The target was a bacterial DUF5615 domain-containing protein.

Target sequence: MARLLVDMNLSSEWITLLQAAGHQAVHWSEVGDPRAPDTDLMRWALNNGYAIFTHDLDFGTMLALSGAHGPSVLQVRCLNVLPDAIGPLVLSLLMTYAAEIDQGALVVADERRERVRILPLNRQG

Starting nanobody, numbered sequentially along its chain: QVQLVESGGGLVQAEGSLRLSCLVSGDTSNFLAIGWYRQAPGKQREFVARINNLGGIYYADSVRGRFTISKDNSKKTLYLQMGSLQPEDTAVYYCRLLLPTDYWGQGTQVTVSS

Predicted starting complex, target first:
Amino acid sequence: MARLLVDMNLSSEWITLLQAAGHQAVHWSEVGDPRAPDTDLMRWALNNGYAIFTHDLDFGTMLALSGAHGPSVLQVRCLNVLPDAIGPLVLSLLMTYAAEIDQGALVVADERRERVRILPLNRQG
Amino acid sequence: QVQLVESGGGLVQAEGSLRLSCLVSGDTSNFLAIGWYRQAPGKQREFVARINNLGGIYYADSVRGRFTISKDNSKKTLYLQMGSLQPEDTAVYYCRLLLPTDYWGQGTQVTVSS
């Protein structure tokens, strides 16, 4: 079971699918301000033990620059990021990389491939 | 069991003020956010104000500057101080607590006459 903070660039419909699969999930619009900077999402997720689920490249960059050990980030790079399109992919990633996500990881995936990097990221990783 | 009970609604003239209260019972130590929503007749329920578990406070644009959300942890009570009330603020106001599970109060009616 994962705890997921769903970023504003992903549909709130993800909450229903993730919860039905046994994960805890909240959309950022339920705990924050839609106009908040990404650093607010990262701080809230870290303090509450949530991984961030996002379509955005910025979270990986922030992890690399800061050298932080968390929060974990699940980043999807698919053309269609609605649950109907990539729900099975996301659920498979959460199952396959549950230990890495719990420990601190950046997981980047699309329809063809995935890459997992254990946090902290450094200038070489 | 978590329970939320709203009070303080009523009839008030335009430009008037009301304070709503939401009494919270049960174990809420792991809450993520608590706040107020409202639903006018024939409309969808809409967000009014919230406090998250890190103390962040947020308002809908339609109430910013007129409403103030606060809580008193010793009384286990969430408040909504509503000022400069207009007929458009007429609605049933609901308290909502987000744990991993949603909890909603039964609502309290606010009616603003012109």

All structures and binding effects described here were computed rather than measured.

Once Leu32Asn+Leu98Met was introduced, the nanobody became a far weaker predicted binder than the starting design, which remained the reference. Binder Leu32 in CDR1 had packed against target Trp44, whereas Leu98 in CDR3 had only grazed the target. The variant could not be placed with confidence. A polar asparagine may have suited the tryptophan ring poorly, although the two mutations were not separated.

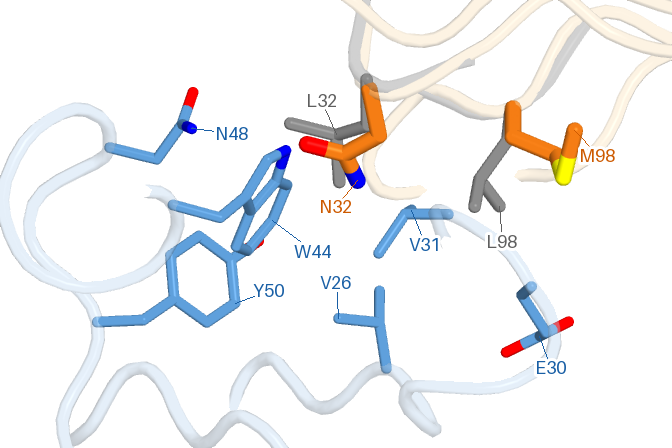
Leu32Asn+Leu98Met laid onto the reference pose, with old side chains in gray, new ones in orange and target residues, including Val31 and Trp44, in blue. Throughout, dashed lines are the polar contacts of just the one model drawn; the discussion ignores those that don't recur across predictions.

When introduced into the starting binder, Arg50Leu+Leu54Ile greatly improved predicted binding, and this variant became the reference. In CDR2, Arg50 had hydrogen-bonded to the backbone of target Ser29, Glu30 and Gly32; leucine gave up those bonds but still packed against Val31. Binder Ile54 kept the contacts with target Trp44 and Asn47 and added Arg43. Elsewhere, binder Asn52 met target Trp44, binder Tyr58 hydrogen-bonded to target Asp40, and binder Asp61 formed a salt bridge with target Arg35. Together, the mutations may have let the loop settle more snugly.

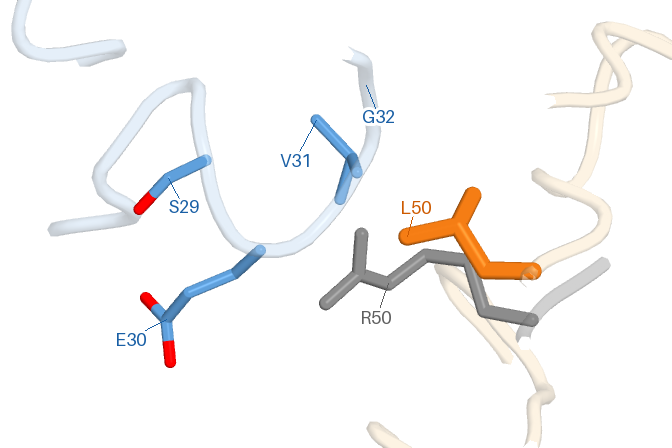
Arg50Leu beside target Ser29, Glu30, Val31 and Gly32.

Benchmarked against the reference, the Leu32Ile+Tyr58Gln variant ranked far lower for predicted binding and was discarded. Binder Leu32 had rested on target Trp44, while Tyr58 in CDR2 had lain against target Trp28, Gly32 and Asp33 and bonded to Asp40. No reliable pose emerged, so altered branching at position 32 and loss of the aromatic ring both remained possible causes.

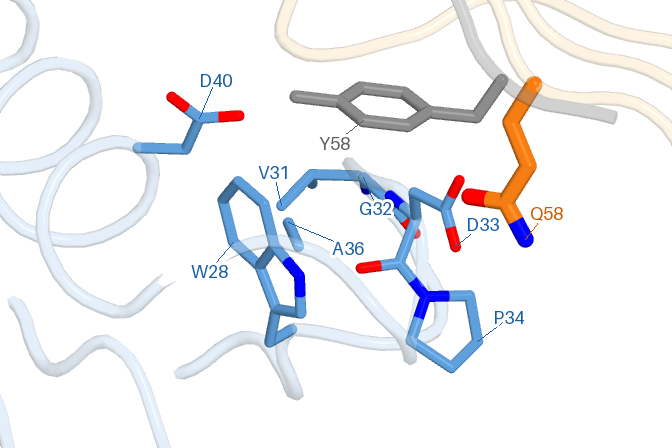
Tyr58Gln near target Trp28, Gly32, Asp33 and Asp40.

With the reference as the baseline, Tyr59Phe+Leu98Arg+Asp102Thr raised predicted affinity, and all three mutations were carried forward. In CDR3, Arg98 replaced a marginal leucine contact with a salt bridge to target Glu30 and a hydrogen bond to the backbone of target Ala25. Binder Thr102 removed a negative charge from beside the same glutamate, while position 59 in CDR2 only brushed target Asp33 before and after. Better charge complementarity around Glu30 was the likely explanation, though no mutation could be credited alone.

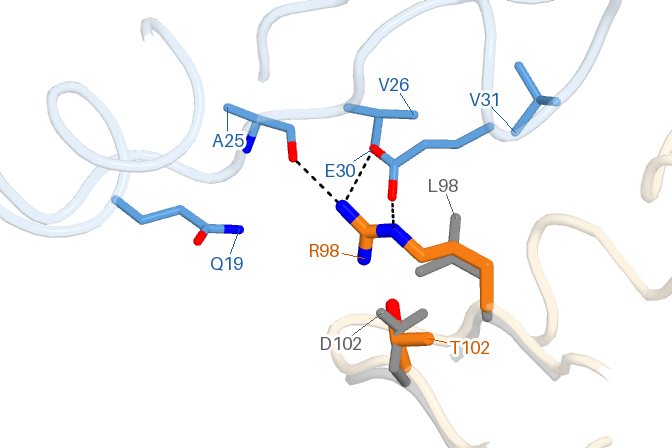
Leu98Arg+Asp102Thr with target Ala25, Val26 and Glu30.

Ile54Glu+Arg96Asn was evaluated next, and the result was modelled as a far looser binder than the reference, which was retained. Binder Glu54 kept contact with target Trp44 and hydrogen-bonded to Asn47, but no longer packed against Arg43. In CDR3, replacing Arg96 abolished a salt bridge to target Glu30, and binder Leu50 and Asn52 also lost packing. The new hydrogen bond apparently could not offset these combined losses.

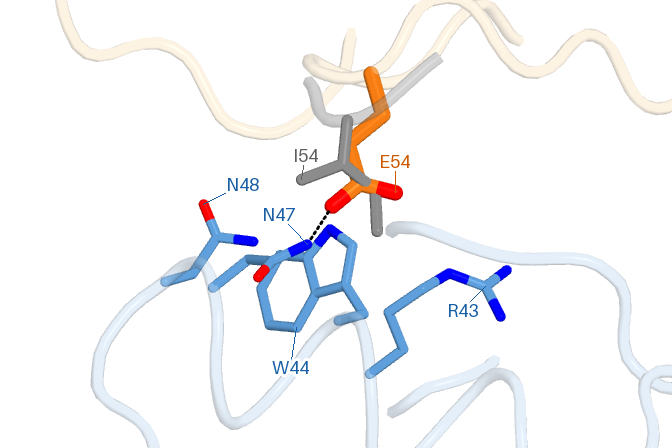
Ile54Glu beside target Arg43, Trp44, Asn47 and Asn48.

Once Leu32Gly+Leu50Ile+Phe59Leu was introduced, predicted binding became far weaker, and the variant was dropped. Binder Leu32 had covered target Trp44, binder Leu50 had contacted target Val31 and Gly32, and binder Phe59 had been peripheral. The new complex was too uncertain to interpret, but removing one leucine side chain and reshaping another plausibly eroded the hydrophobic contact.

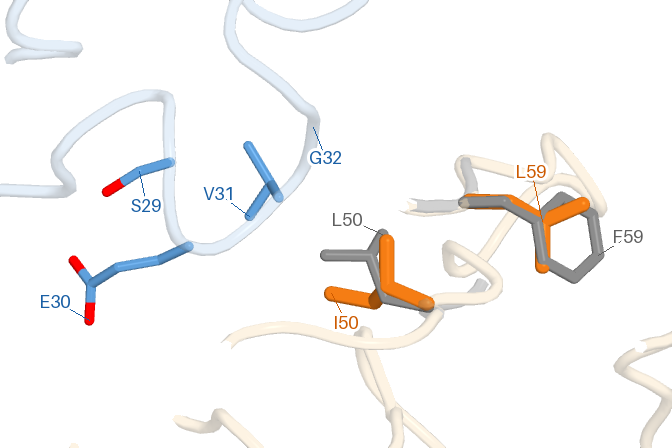
Leu50Ile+Phe59Leu superimposed on the reference pose, near target Ser29 to Gly32.

When introduced into the reference, Leu32Val+Leu50Met severely impaired computed binding and was not kept. Binder Val32 still reached target Trp44 and also touched Val31, while binder Met50 met target Glu30 and Val31 instead of Val31 and Gly32. Binder Arg98 gained a hydrogen bond to target Gln19, but binder Asn52 and Tyr58 lost contacts, including the bond to target Asp40. This suggested that shape mattered here as well as hydrophobicity.

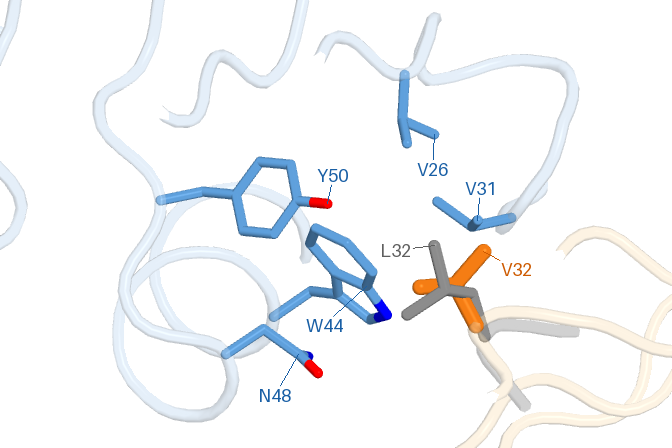
Leu32Val among target Val31, Trp44, Asn48 and Tyr50.

Benchmarked against the reference, the Tyr58Gly+Arg96Lys variant ranked higher for predicted binding and replaced it. Binder Lys96 preserved the salt bridge to target Glu30. Glycine surrendered the tyrosine's broad packing and its hydrogen bond to target Asp40, yet the binder's framework gained contacts, Phe47 with target Pro34 and Arg64 with target Arg35. Removing the bulky ring may have let this target loop approach the framework, outweighing some packing lost by binder Asn52 and Asp61, although the lysine could also have contributed.

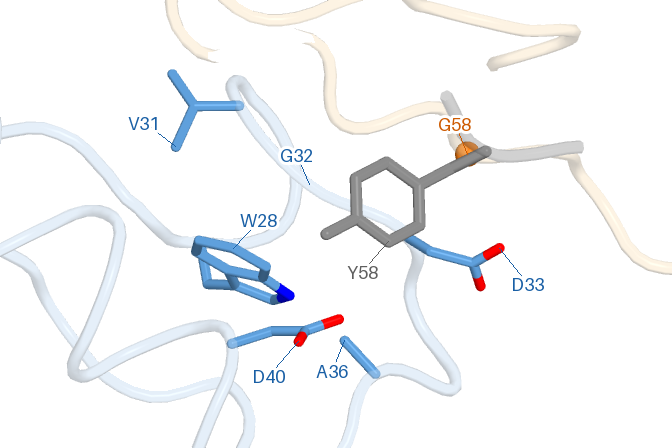
Tyr58Gly with target Trp28, Gly32, Asp33, Ala36 and Asp40.

Relative to this reference, Asn52Phe+Phe59Met+Lys96Arg sharply lowered predicted affinity and was set aside. Asn52 in CDR2 had hydrogen-bonded to the backbone of target Val31 and packed against Trp44. No dependable pose was obtained. Since binder Arg96 had paired with target Glu30 in earlier designs and binder Phe59 made little contact, suspicion fell on the new phenylalanine, whose larger side chain could not supply that hydrogen bond.

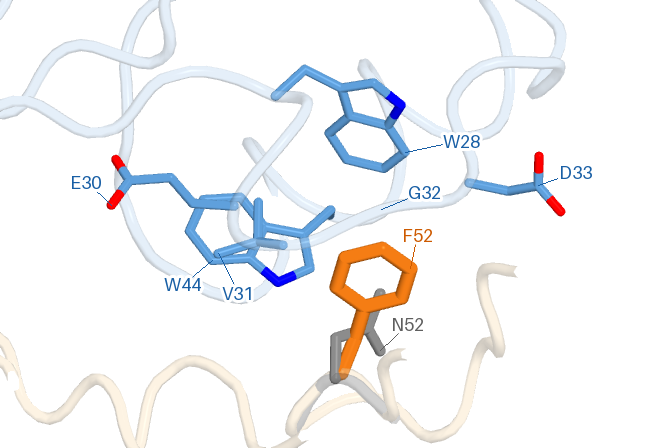
Asn52Phe laid onto the reference pose, beside target Val31, Gly32 and Trp44.

The next variant, Asn52Thr+Ile54Trp, was predicted to bind far more loosely than the reference and was rejected. Its placement was unresolved. Threonine, though polar, may have been too short to reach the backbone of target Val31, and tryptophan may have been too large for the isoleucine's place against target Arg43, Trp44 and Asn47.

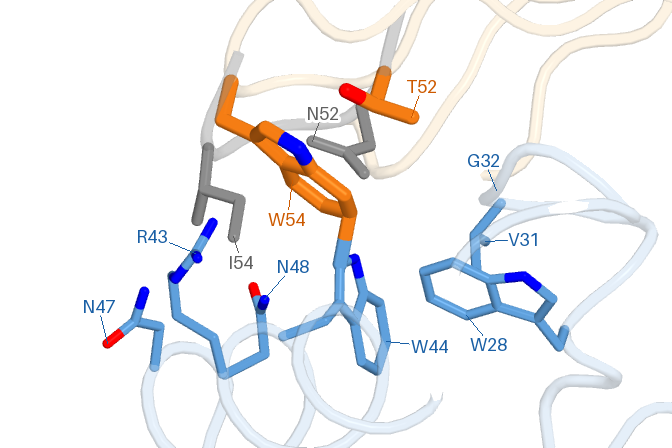
Asn52Thr+Ile54Trp with target Val31, Arg43, Trp44 and Asn47.

Once Asn52Tyr+Lys96Leu was introduced, the nanobody became a far weaker predicted binder, so the reference stood. The mutations removed both the amide that had bonded to target Val31 and a charge that had paired with target Glu30. Without a trustworthy pose, either loss could have been responsible.

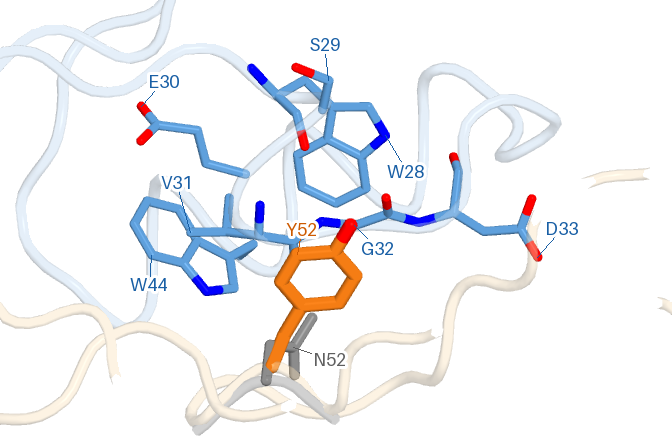
Asn52Tyr overlaid on the reference pose, near target Glu30, Val31 and Trp44.

When introduced into the reference, Gly58Asn+Phe59Lys greatly impaired modelled binding and was discarded. Where glycine had scarcely touched the target, binder Asn58 packed against target Gly32 and Asp33 and hydrogen-bonded to the Gly32 backbone; binder Lys59 made no stable contact. Despite gains elsewhere, binder Leu50 lost target Gly32, and the framework's packing against target Pro34 and Arg35 disappeared. A side chain at position 58 may have held that loop away.

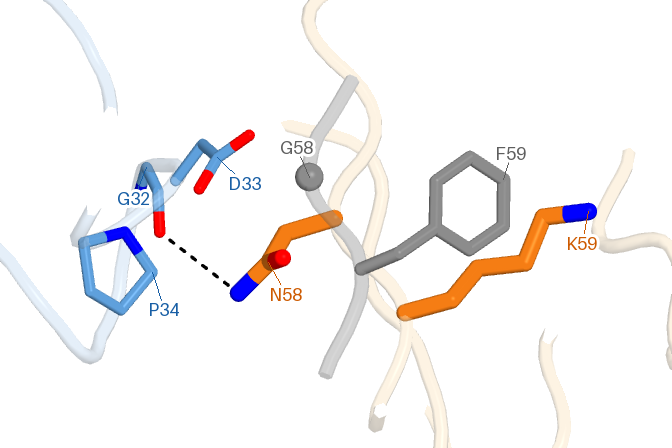
Gly58Asn+Phe59Lys beside target Gly32, Asp33 and Pro34.

Compared with the reference, the Asn52Tyr+Ile57Tyr variant ranked far lower for predicted binding and was not pursued. Ile57 in CDR2 had only skimmed target Asp33, whereas binder Asn52 had bonded to target Val31. No convincing pose was found, but the result fitted a need for asparagine at position 52, without isolating it.

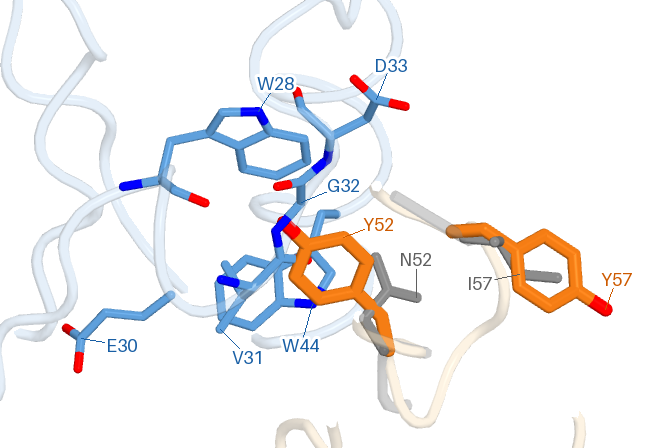
Asn52Tyr+Ile57Tyr laid onto the reference pose, with target Val31, Asp33 and Trp44.

With the reference as the baseline, Leu50Ile+Gly58Ser steeply lowered predicted affinity and was dropped. Binder Ile50 retained target Val31 but not Gly32, and binder Ser58 packed against target Asp33. Framework Phe47 and Arg64 lost their packing against target Pro34 and Arg35, and Arg64 also lost its salt bridge to target Asp33. Even a small side chain at position 58 may therefore have obstructed the framework, though the isoleucine could have shared the blame.

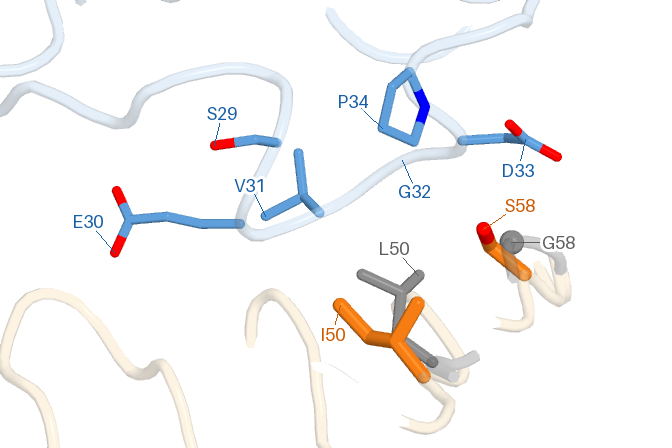
Leu50Ile+Gly58Ser along target Ser29 to Pro34.

Evaluation of Ala33Glu+Leu50Phe gave a far looser predicted binder, leaving the reference unchanged. Ala33 in CDR1 and Leu50 in CDR2 had both rested against target Val31. The variant could not be positioned reliably; the larger residues may have crowded that valine, or the new carboxylate may have been repelled by target Glu30.

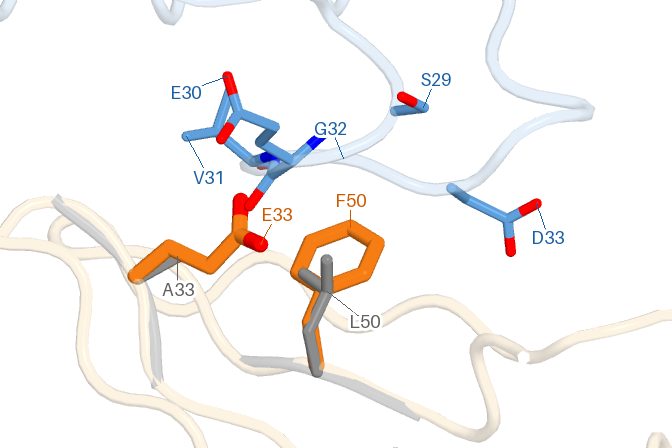
Ala33Glu+Leu50Phe superimposed on the reference pose, near target Glu30, Val31 and Gly32.

Once Ala33Pro+Ile54Leu+Phe59Leu was introduced, predicted binding became far weaker, and the variant was rejected. With no credible pose, contacts could not explain the result. Proline might have distorted CDR1 where alanine had met target Val31, while leucine at binder position 54 had at least been compatible with the starting interface.

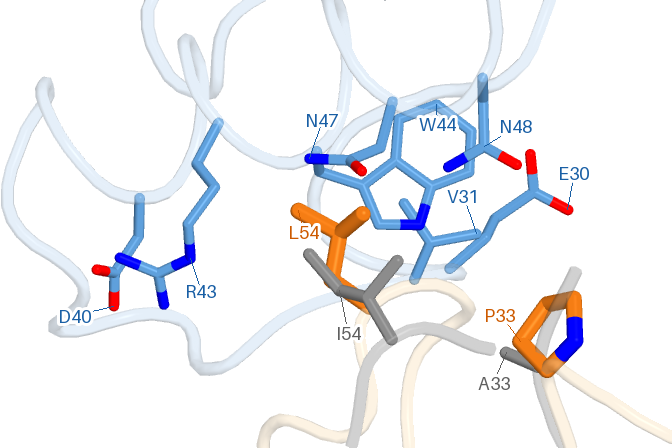
Ala33Pro+Ile54Leu overlaid on the reference pose, with target Val31, Arg43, Trp44 and Asn47.

The best design overall carried Arg50Leu+Leu54Ile+Tyr58Gly+Tyr59Phe+Arg96Lys+Leu98Arg+Asp102Thr. It ranked far above the starting nanobody for predicted binding, and its interface was modelled with confidence.

Final sequence: QVQLVESGGGLVQAEGSLRLSCLVSGDTSNFLAIGWYRQAPGKQREFVALINNIGGIGFADSVRGRFTISKDNSKKTLYLQMGSLQPEDTAVYYCKLRLPTTYWGQGTQVTVSS

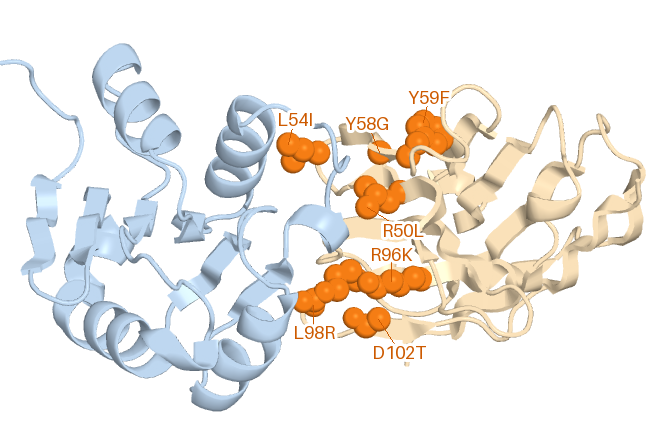
The final complex, with the target in pale blue, the binder in pale orange and side chains that differ from the start as orange spheres.

The predictions favored a closely fitted hydrophobic surface over target Val31 and the Trp44 helix, supplied by binder Leu32, Ala33, Leu50 and Ile54. Beside it, binder Asn52 hydrogen-bonded to the target Val31 backbone, and binder Asn53 to target Trp44 and Asn48. Around target Glu30, they favored positive side chains at binder positions 96 and 98 and a neutral one at 102. Glycine at binder position 58 appeared to leave room for framework Phe47 and Arg64 to join Asp61 in engaging target Asp33 to Arg35. Although mutations were always assessed in combination, the predictions argued against replacing binder Leu32 or Asn52, enlarging Ala33, reshaping Leu50 or Ile54, removing the charge at position 96, or restoring a side chain at 58.